# Side-chain replacements in a minibinder against SecB

Target, the protein-export protein SecB: MSDEITNGAAKPTEAISGPTFTIEKIYIKDVSFEAPNSPAVFNEAGQPELQLNLNQRVQRLNENAFELVLHVTLTCTAAGKTAYVVEVQQAGVFGLFGLDQHAIGVLLGTQCPNILFPYVRSLVSDLIQIGGFPPFYLQPINFDALYAETLRQRAQNEKEGSQISSHPAGNA

Starting minibinder, 69 residues: NKTVSASMSVSFDEEDLIFTFDINITIRDENILYPDPDDDDDYYYVVPVTYTDKDGNEYTFTLVIVVER

The site combined two exposed SecB strands with a neighbouring helix. In the starting model, the binder's second strand paired with target residues P48 to Q56, and its fourth strand with Y137 to Q139. Binder side chains also lay along the target helix from F143 to R154, while a binder loop settled near target P48 and F133.

All structures, and all judgements of whether a replacement helped, hurt or left binding unchanged, were computed rather than measured. Each candidate was made from the best design so far and compared with it.

## 1. F12→A/L33→D/L63→F

The candidate F12→A/L33→D/L63→F ranked far worse than the starting design. Binder F12 had rested against target Y147, T150 and R154, and binder L63 against target I141. Binder L33 had filled a pocket of SecB's P48, C76, A83 and F133. A carboxylate probably suited that nonpolar pocket badly, but the new complex could not be modelled reliably, and any of the replacements could have contributed.

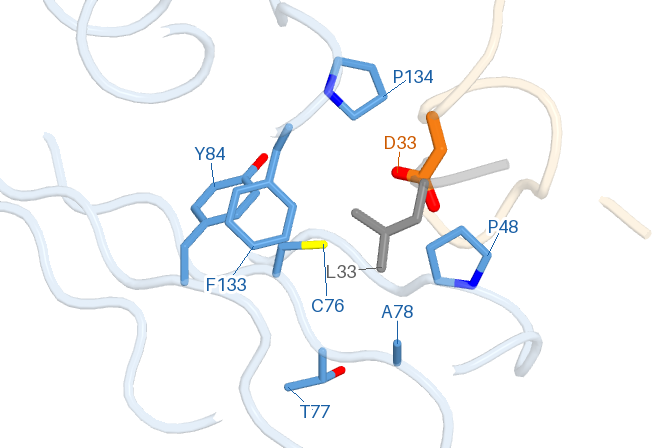
Binder L33→D near target P48, C76 and F133, with the old side chain gray, the new one orange and target residues blue. The close-ups each come from a single predicted structure, whose polar contacts are dashed; some don't hold up in repeat predictions, and the text doesn't count them.

## 2. I23→A/R28→V/Y51→G

I23→A/R28→V/Y51→G gave a much poorer predicted binder. Originally, binder I23 paired its backbone with target L54, R28 formed a salt bridge with target E49, and Y51 met target E149 and Q153. No trustworthy arrangement emerged for the candidate. Alanine and glycine favor strands less than the residues they displaced, so the binder's own sheet may have suffered.

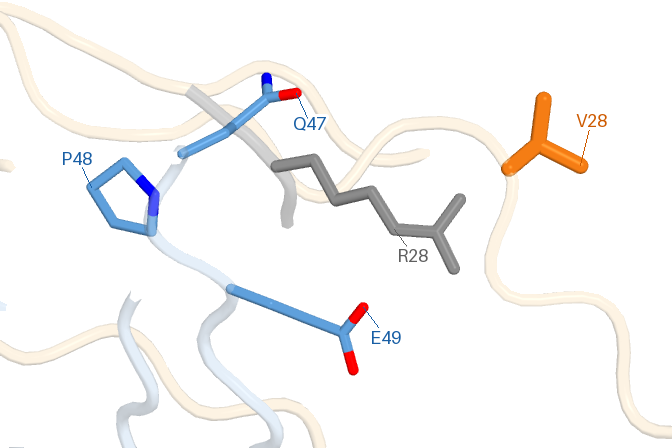
Binder R28→V beside target Q47, P48 and E49, overlaid on the earlier design's pose.

## 3. F21→V/E30→L/K54→Q

F21→V/E30→L/K54→Q was predicted to weaken binding. On the binder's second strand, V21 kept the backbone hydrogen bond to target Q56 but lost the ring's packing against target L54, N55, Q56 and F143. Valine was plausibly too short for this space. In the binder's loops, L30 reached target Q47, while Q54 gave up contact with target Q153 and a salt bridge to E160, another possible cost.

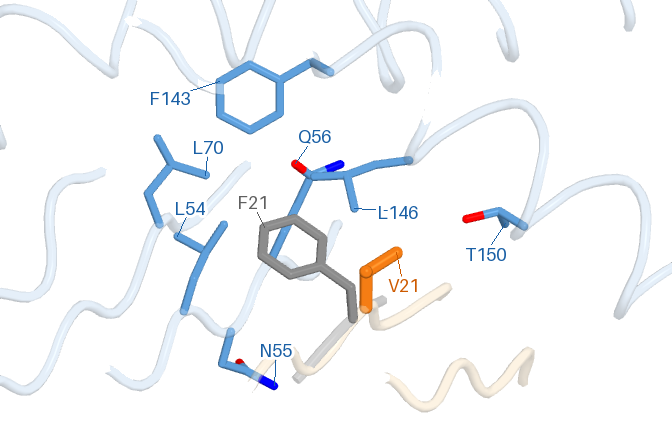
Binder F21→V among target L54, N55, Q56 and F143.

## 4. L17→H/R28→K/Y34→N

With L17→H/R28→K/Y34→N, the ranking was about unchanged, and the starting design was kept. Binder H17 touched target H102 as well as Q101. Binder K28 stayed against target E49 without the salt bridge, and N34 let go of target E44 and P48. The lost interactions appeared dispensable, although new contacts with SecB's L146 and T150 may have compensated.

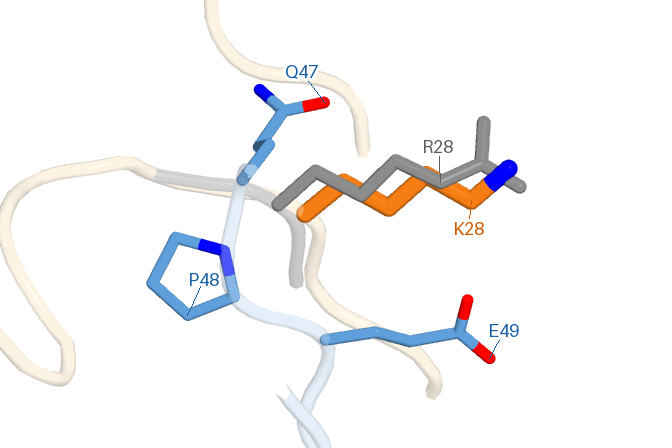
Binder R28→K next to target Q47, P48 and E49.

## 5. E14→L/L33→F/K54→R

E14→L/L33→F/K54→R was far inferior by the score. Replacing binder E14 removed the charge that had paired with target R154, whereas K54→R preserved the charge near target E160. At binder position 33, phenylalanine may have been too bulky for leucine's pocket. The candidate's placement was too uncertain to confirm this.

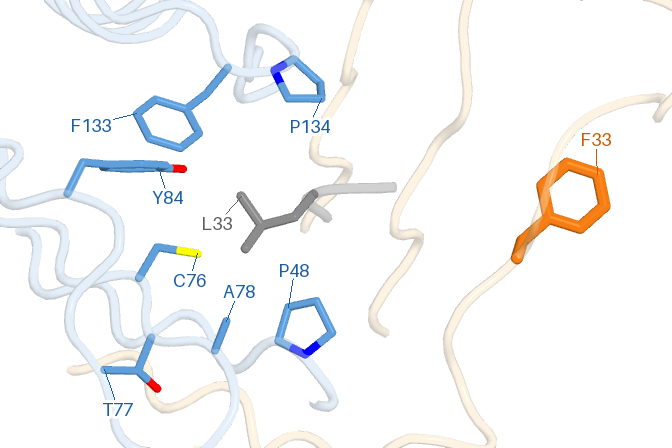
Binder L33→F near target P48, C76 and F133, overlaid on the earlier design's pose.

## 6. F12→G/Y34→L/V64→N

F12→G/Y34→L/V64→N ranked worse. Glycine at binder position 12 lost the ring's contacts with target Y147, T150 and R154, a likely cost because it left the helix less covered. Binder L34 lay against target E44 and A45 without tyrosine's hydrogen bond, while N64 retained both backbone pairing and packing with target Q139.

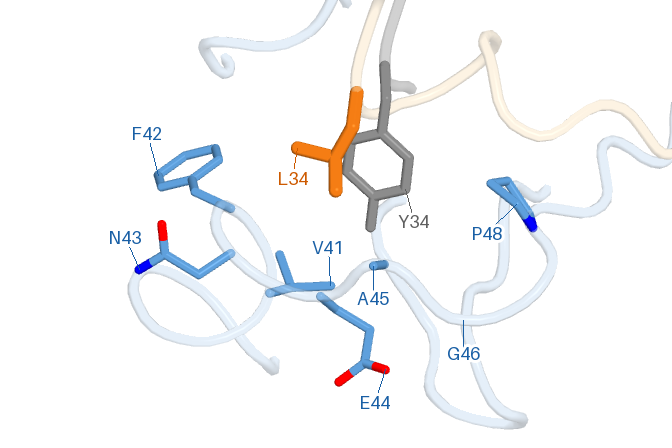
Binder Y34→L beside target E44, A45 and P48.

## 7. L17→E/I32→S/Y59→V

The candidate carrying L17→E/I32→S/Y59→V was a poorer predicted binder. Binder E17 added a hydrogen bond to target H102, and V59 kept target E149 while exchanging R152 for Q153. In the binder's loop, S32 no longer covered target P48 and L50. Losing that hydrophobic contact was a reasonable explanation, though it was not tested alone.

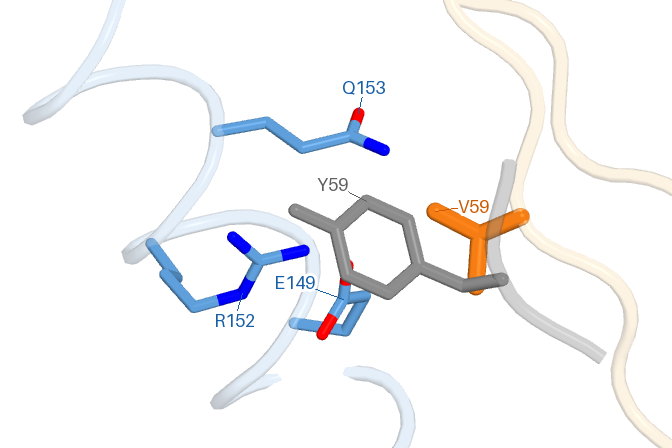
Binder Y59→V near target E149, R152 and Q153.

## 8. L17→Y/F61→I/L63→I

L17→Y/F61→I/L63→I ranked better and became the best design so far, so all three replacements were carried forward. Binder Y17 still lay against target Q101, and I63 against target I141. Binder I61 kept target L146 but lost A145, and L33 gained target Y84. These small shifts did not readily explain the improvement. Isoleucine's preference for strands may have steadied the binder's fourth strand.

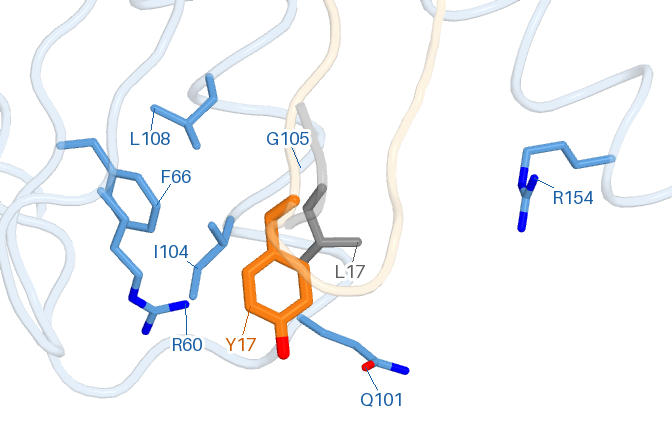
Binder L17→Y near target Q101, G105 and L108.

## 9. D16→E/Y34→W/E68→R

D16→E/Y34→W/E68→R left predicted binding about the same and was not adopted. Binder E16 formed a new salt bridge with target R60. Binder W34 lay against target F42, E44 and P48 but lacked tyrosine's hydrogen bonds, and R68 kept its backbone pairing with target P135 despite the reversed charge. An added salt bridge thus brought no net benefit in this combination.

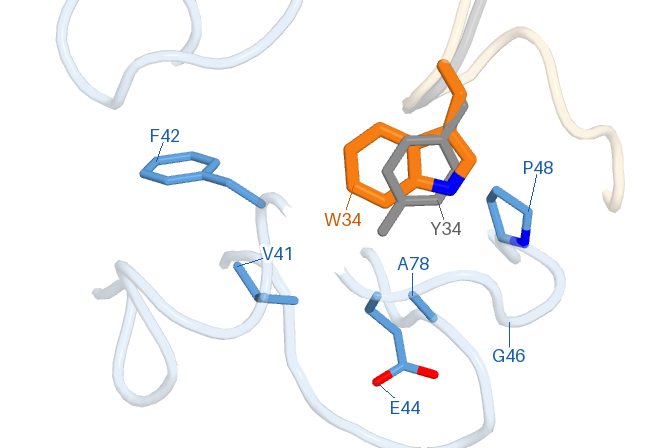
Binder Y34→W among target F42, E44 and P48.

## 10. F19→L/V64→T/E68→R

F19→L/V64→T/E68→R ranked roughly level with the best design so far, which stayed in place. Binder L19 kept target Q56 and Y147, lost G109 and L146, and gained T150. Binder T64 and R68 maintained their hydrogen bonds with target Q139 and P135, respectively. Those bonds used the backbone, which probably explained the tolerance for different side chains.

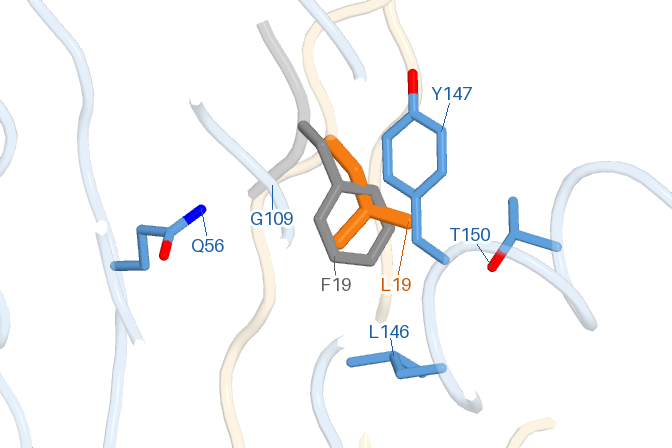
Binder F19→L near target Q56, Y147 and T150.

## 11. M8→F/E14→D/Y59→F

M8→F/E14→D/Y59→F was predicted to weaken binding greatly. Binder M8 had touched target L146, Y59 had lain along target E149 and Q153, and E14 had no persistent partner in that model. A rigid ring replacing flexible methionine might have crowded the helix, or tyrosine's hydroxyl might have mattered. Without a dependable model of the new complex, the cause remained open.

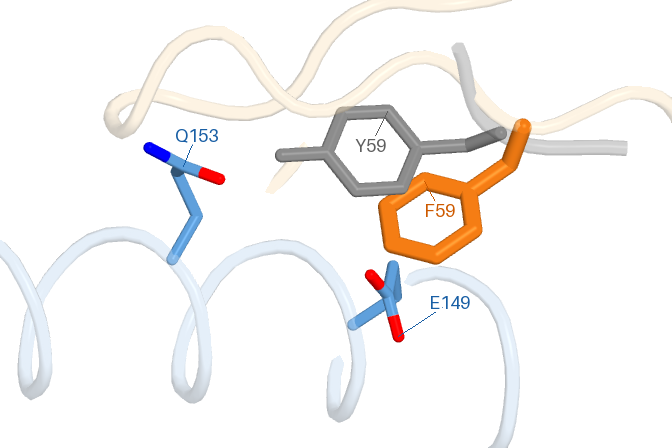
Binder Y59→F beside target E149 and Q153, overlaid on the earlier design's pose.

## 12. F12→L/Y17→E/Y34→I

F12→L/Y17→E/Y34→I was inferior by the score. Binder L12 kept target R154 and reached L151 but lost Y147. Binder E17 gained a salt bridge to target R154, while I34 lost tyrosine's hydrogen bonds and only grazed target F42 and E44. Together with candidates 1 and 6, this suggested that the helix favored a ring at binder position 12, although none isolated that change.

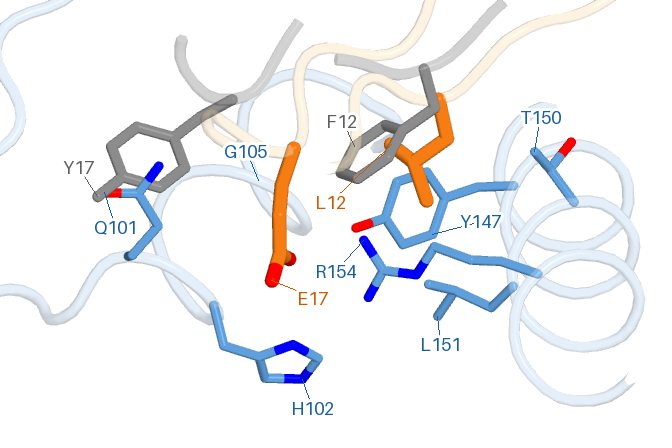
Binder Y17→E and F12→L near target Q101, Y147, L151 and R154.

## 13. I25→Y/Y59→N/V66→L

I25→Y/Y59→N/V66→L ranked far worse. Binder I25 and V66 had paired with target L52 and Y137, one on each SecB strand, and Y59 had covered part of the target helix. Removing a β-branched side chain from both pairing strands could have disturbed them, but the candidate could not be placed with any confidence.

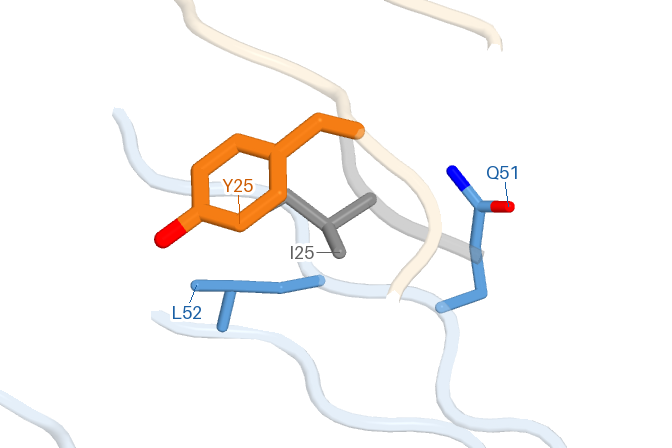
Binder I25→Y beside target Q51 and L52.

## 14. I25→W/P35→L/I61→E

I25→W/P35→L/I61→E produced a far poorer predicted binder. The original binder residues had made nonpolar contacts with target L52, P134 and L146, respectively; their successors' contacts could not be established. A large ring may again have fitted poorly at binder position 25, and a charge beside target L146 was another plausible penalty.

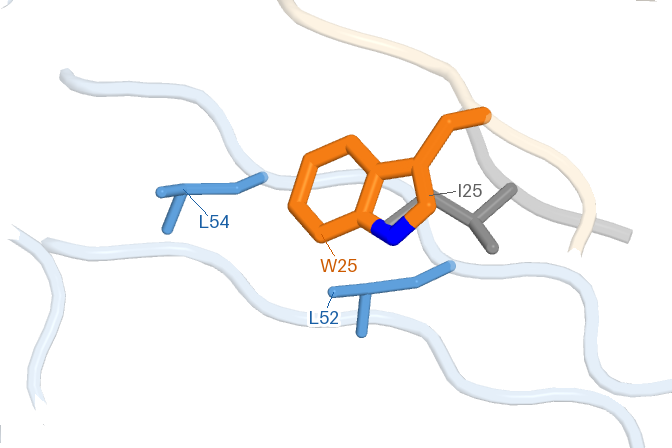
Binder I25→W next to target L52 and L54.

## 15. Y17→A/R28→V/V64→T

Y17→A/R28→V/V64→T was about equal by the score and was not carried forward. Binder A17 still touched target Q101, T64 still paired with target Q139, and V28 met target Q47 and E49 without a salt bridge. This suggested that R28→V was not the main problem in candidate 2, and that the Y17 ring was not essential to candidate 8's gain.

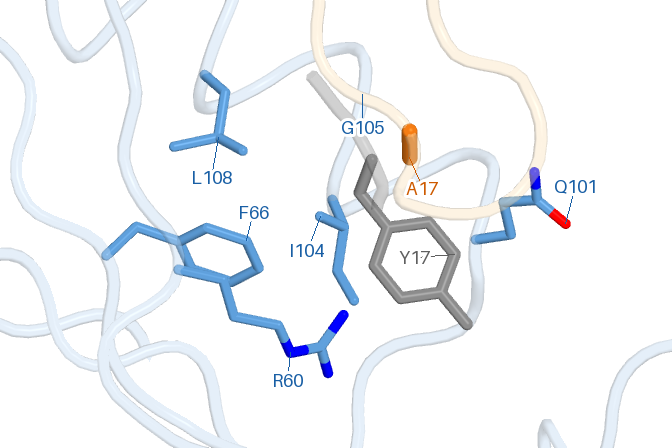
Binder Y17→A near target Q101, I104 and G105.

## 16. N1→G/S11→D/Y34→W

N1→G/S11→D/Y34→W was predicted to preserve binding, leaving the best design so far unchanged. Binder G1 made a backbone hydrogen bond to target Q47, while position 11 had no lasting target contact before or after. Binder W34 rested on target F42 and P48, again apparently an acceptable substitute for tyrosine.

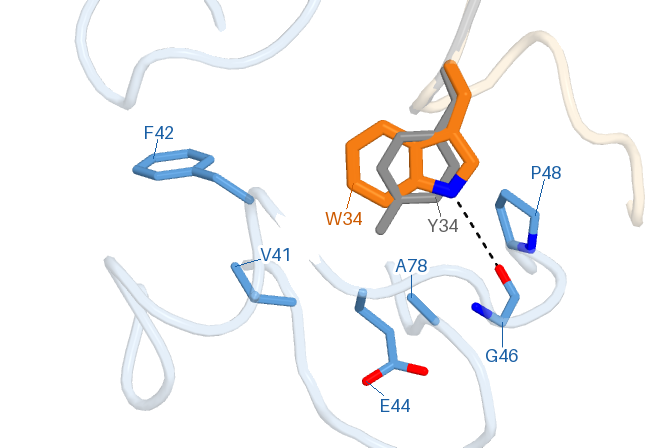
Binder Y34→W beside target F42, P48 and A78.

## 17. E14→M/I27→L/V64→I

E14→M/I27→L/V64→I ranked much worse. Binder I27 and V64 had paired with target L50 and Q139, while E14 had lacked a stable partner. The candidate yielded no reliable complex, and the earlier contacts did not explain so large a drop.

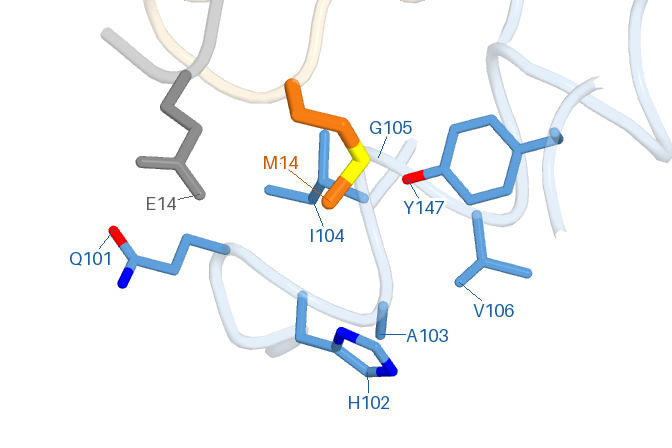
Binder E14→M near target Q101, H102 and Y147, overlaid on the earlier design's pose.

## 18. F19→L/R28→T/V67→I

F19→L/R28→T/V67→I was predicted to strengthen binding and was adopted. Binder L19 lay against target L146, Y147 and T150, and T28 traded the salt bridge with target E49 for contact with Q47. Binder I67 settled against target F136, which the shorter valine had only brushed. That extra hydrophobic reach may have helped, though the three contributions could not be separated.

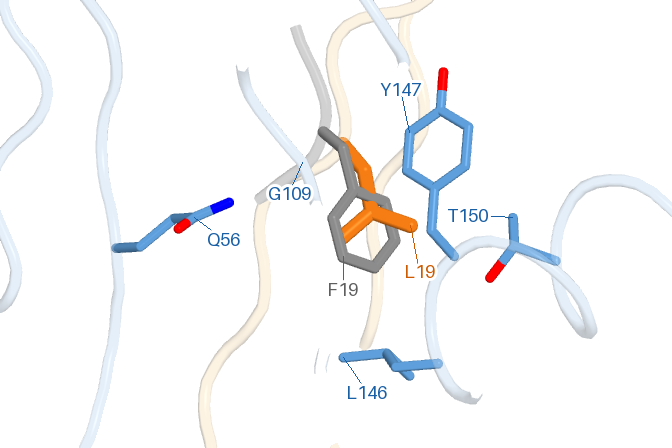
Binder F19→L among target L146, Y147 and T150.

## What the predictions favored against SecB

Candidate 18 was the best design overall and ranked far better than the start, with a confidently predicted interface. It carried L17→Y/F19→L/R28→T/F61→I/L63→I/V67→I.

Final sequence: NKTVSASMSVSFDEEDYILTFDINITITDENILYPDPDDDDDYYYVVPVTYTDKDGNEYTITIVIVIER

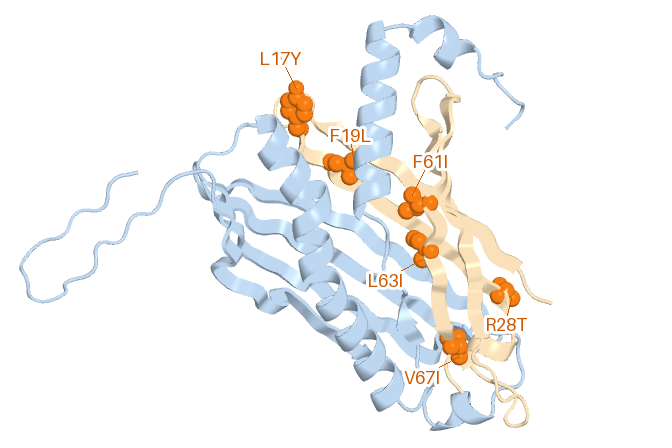
The whole final complex, with SecB pale blue, the binder pale orange and side chains differing from the start as orange spheres.

The predictions favored backbone pairing along both SecB strands, through binder residues 21 to 29 and 64 to 68. β-branched hydrophobic side chains suited these stretches: binder I23, I25, I63, I65 and I67 covered target L54, L52, I141, L138 and F136, respectively.

Toward the target helix, the preferred designs kept aromatic F12 and F21, flexible M8, and leucine or phenylalanine at binder position 19. Around target P48, they kept aliphatic binder I32 and L33. Binder positions 17, 28, 34, 64 and 68 accepted several side chains, and added salt bridges brought no evident gain.

Because replacements came in groups, the cautions remained inferences. The predictions argued against shrinking binder F12, F21 or I32, putting large rings at 25 or 33, or placing charges at 33 or 61. Every candidate that altered binder E14 or Y59 also ranked lower, which favored leaving both in place.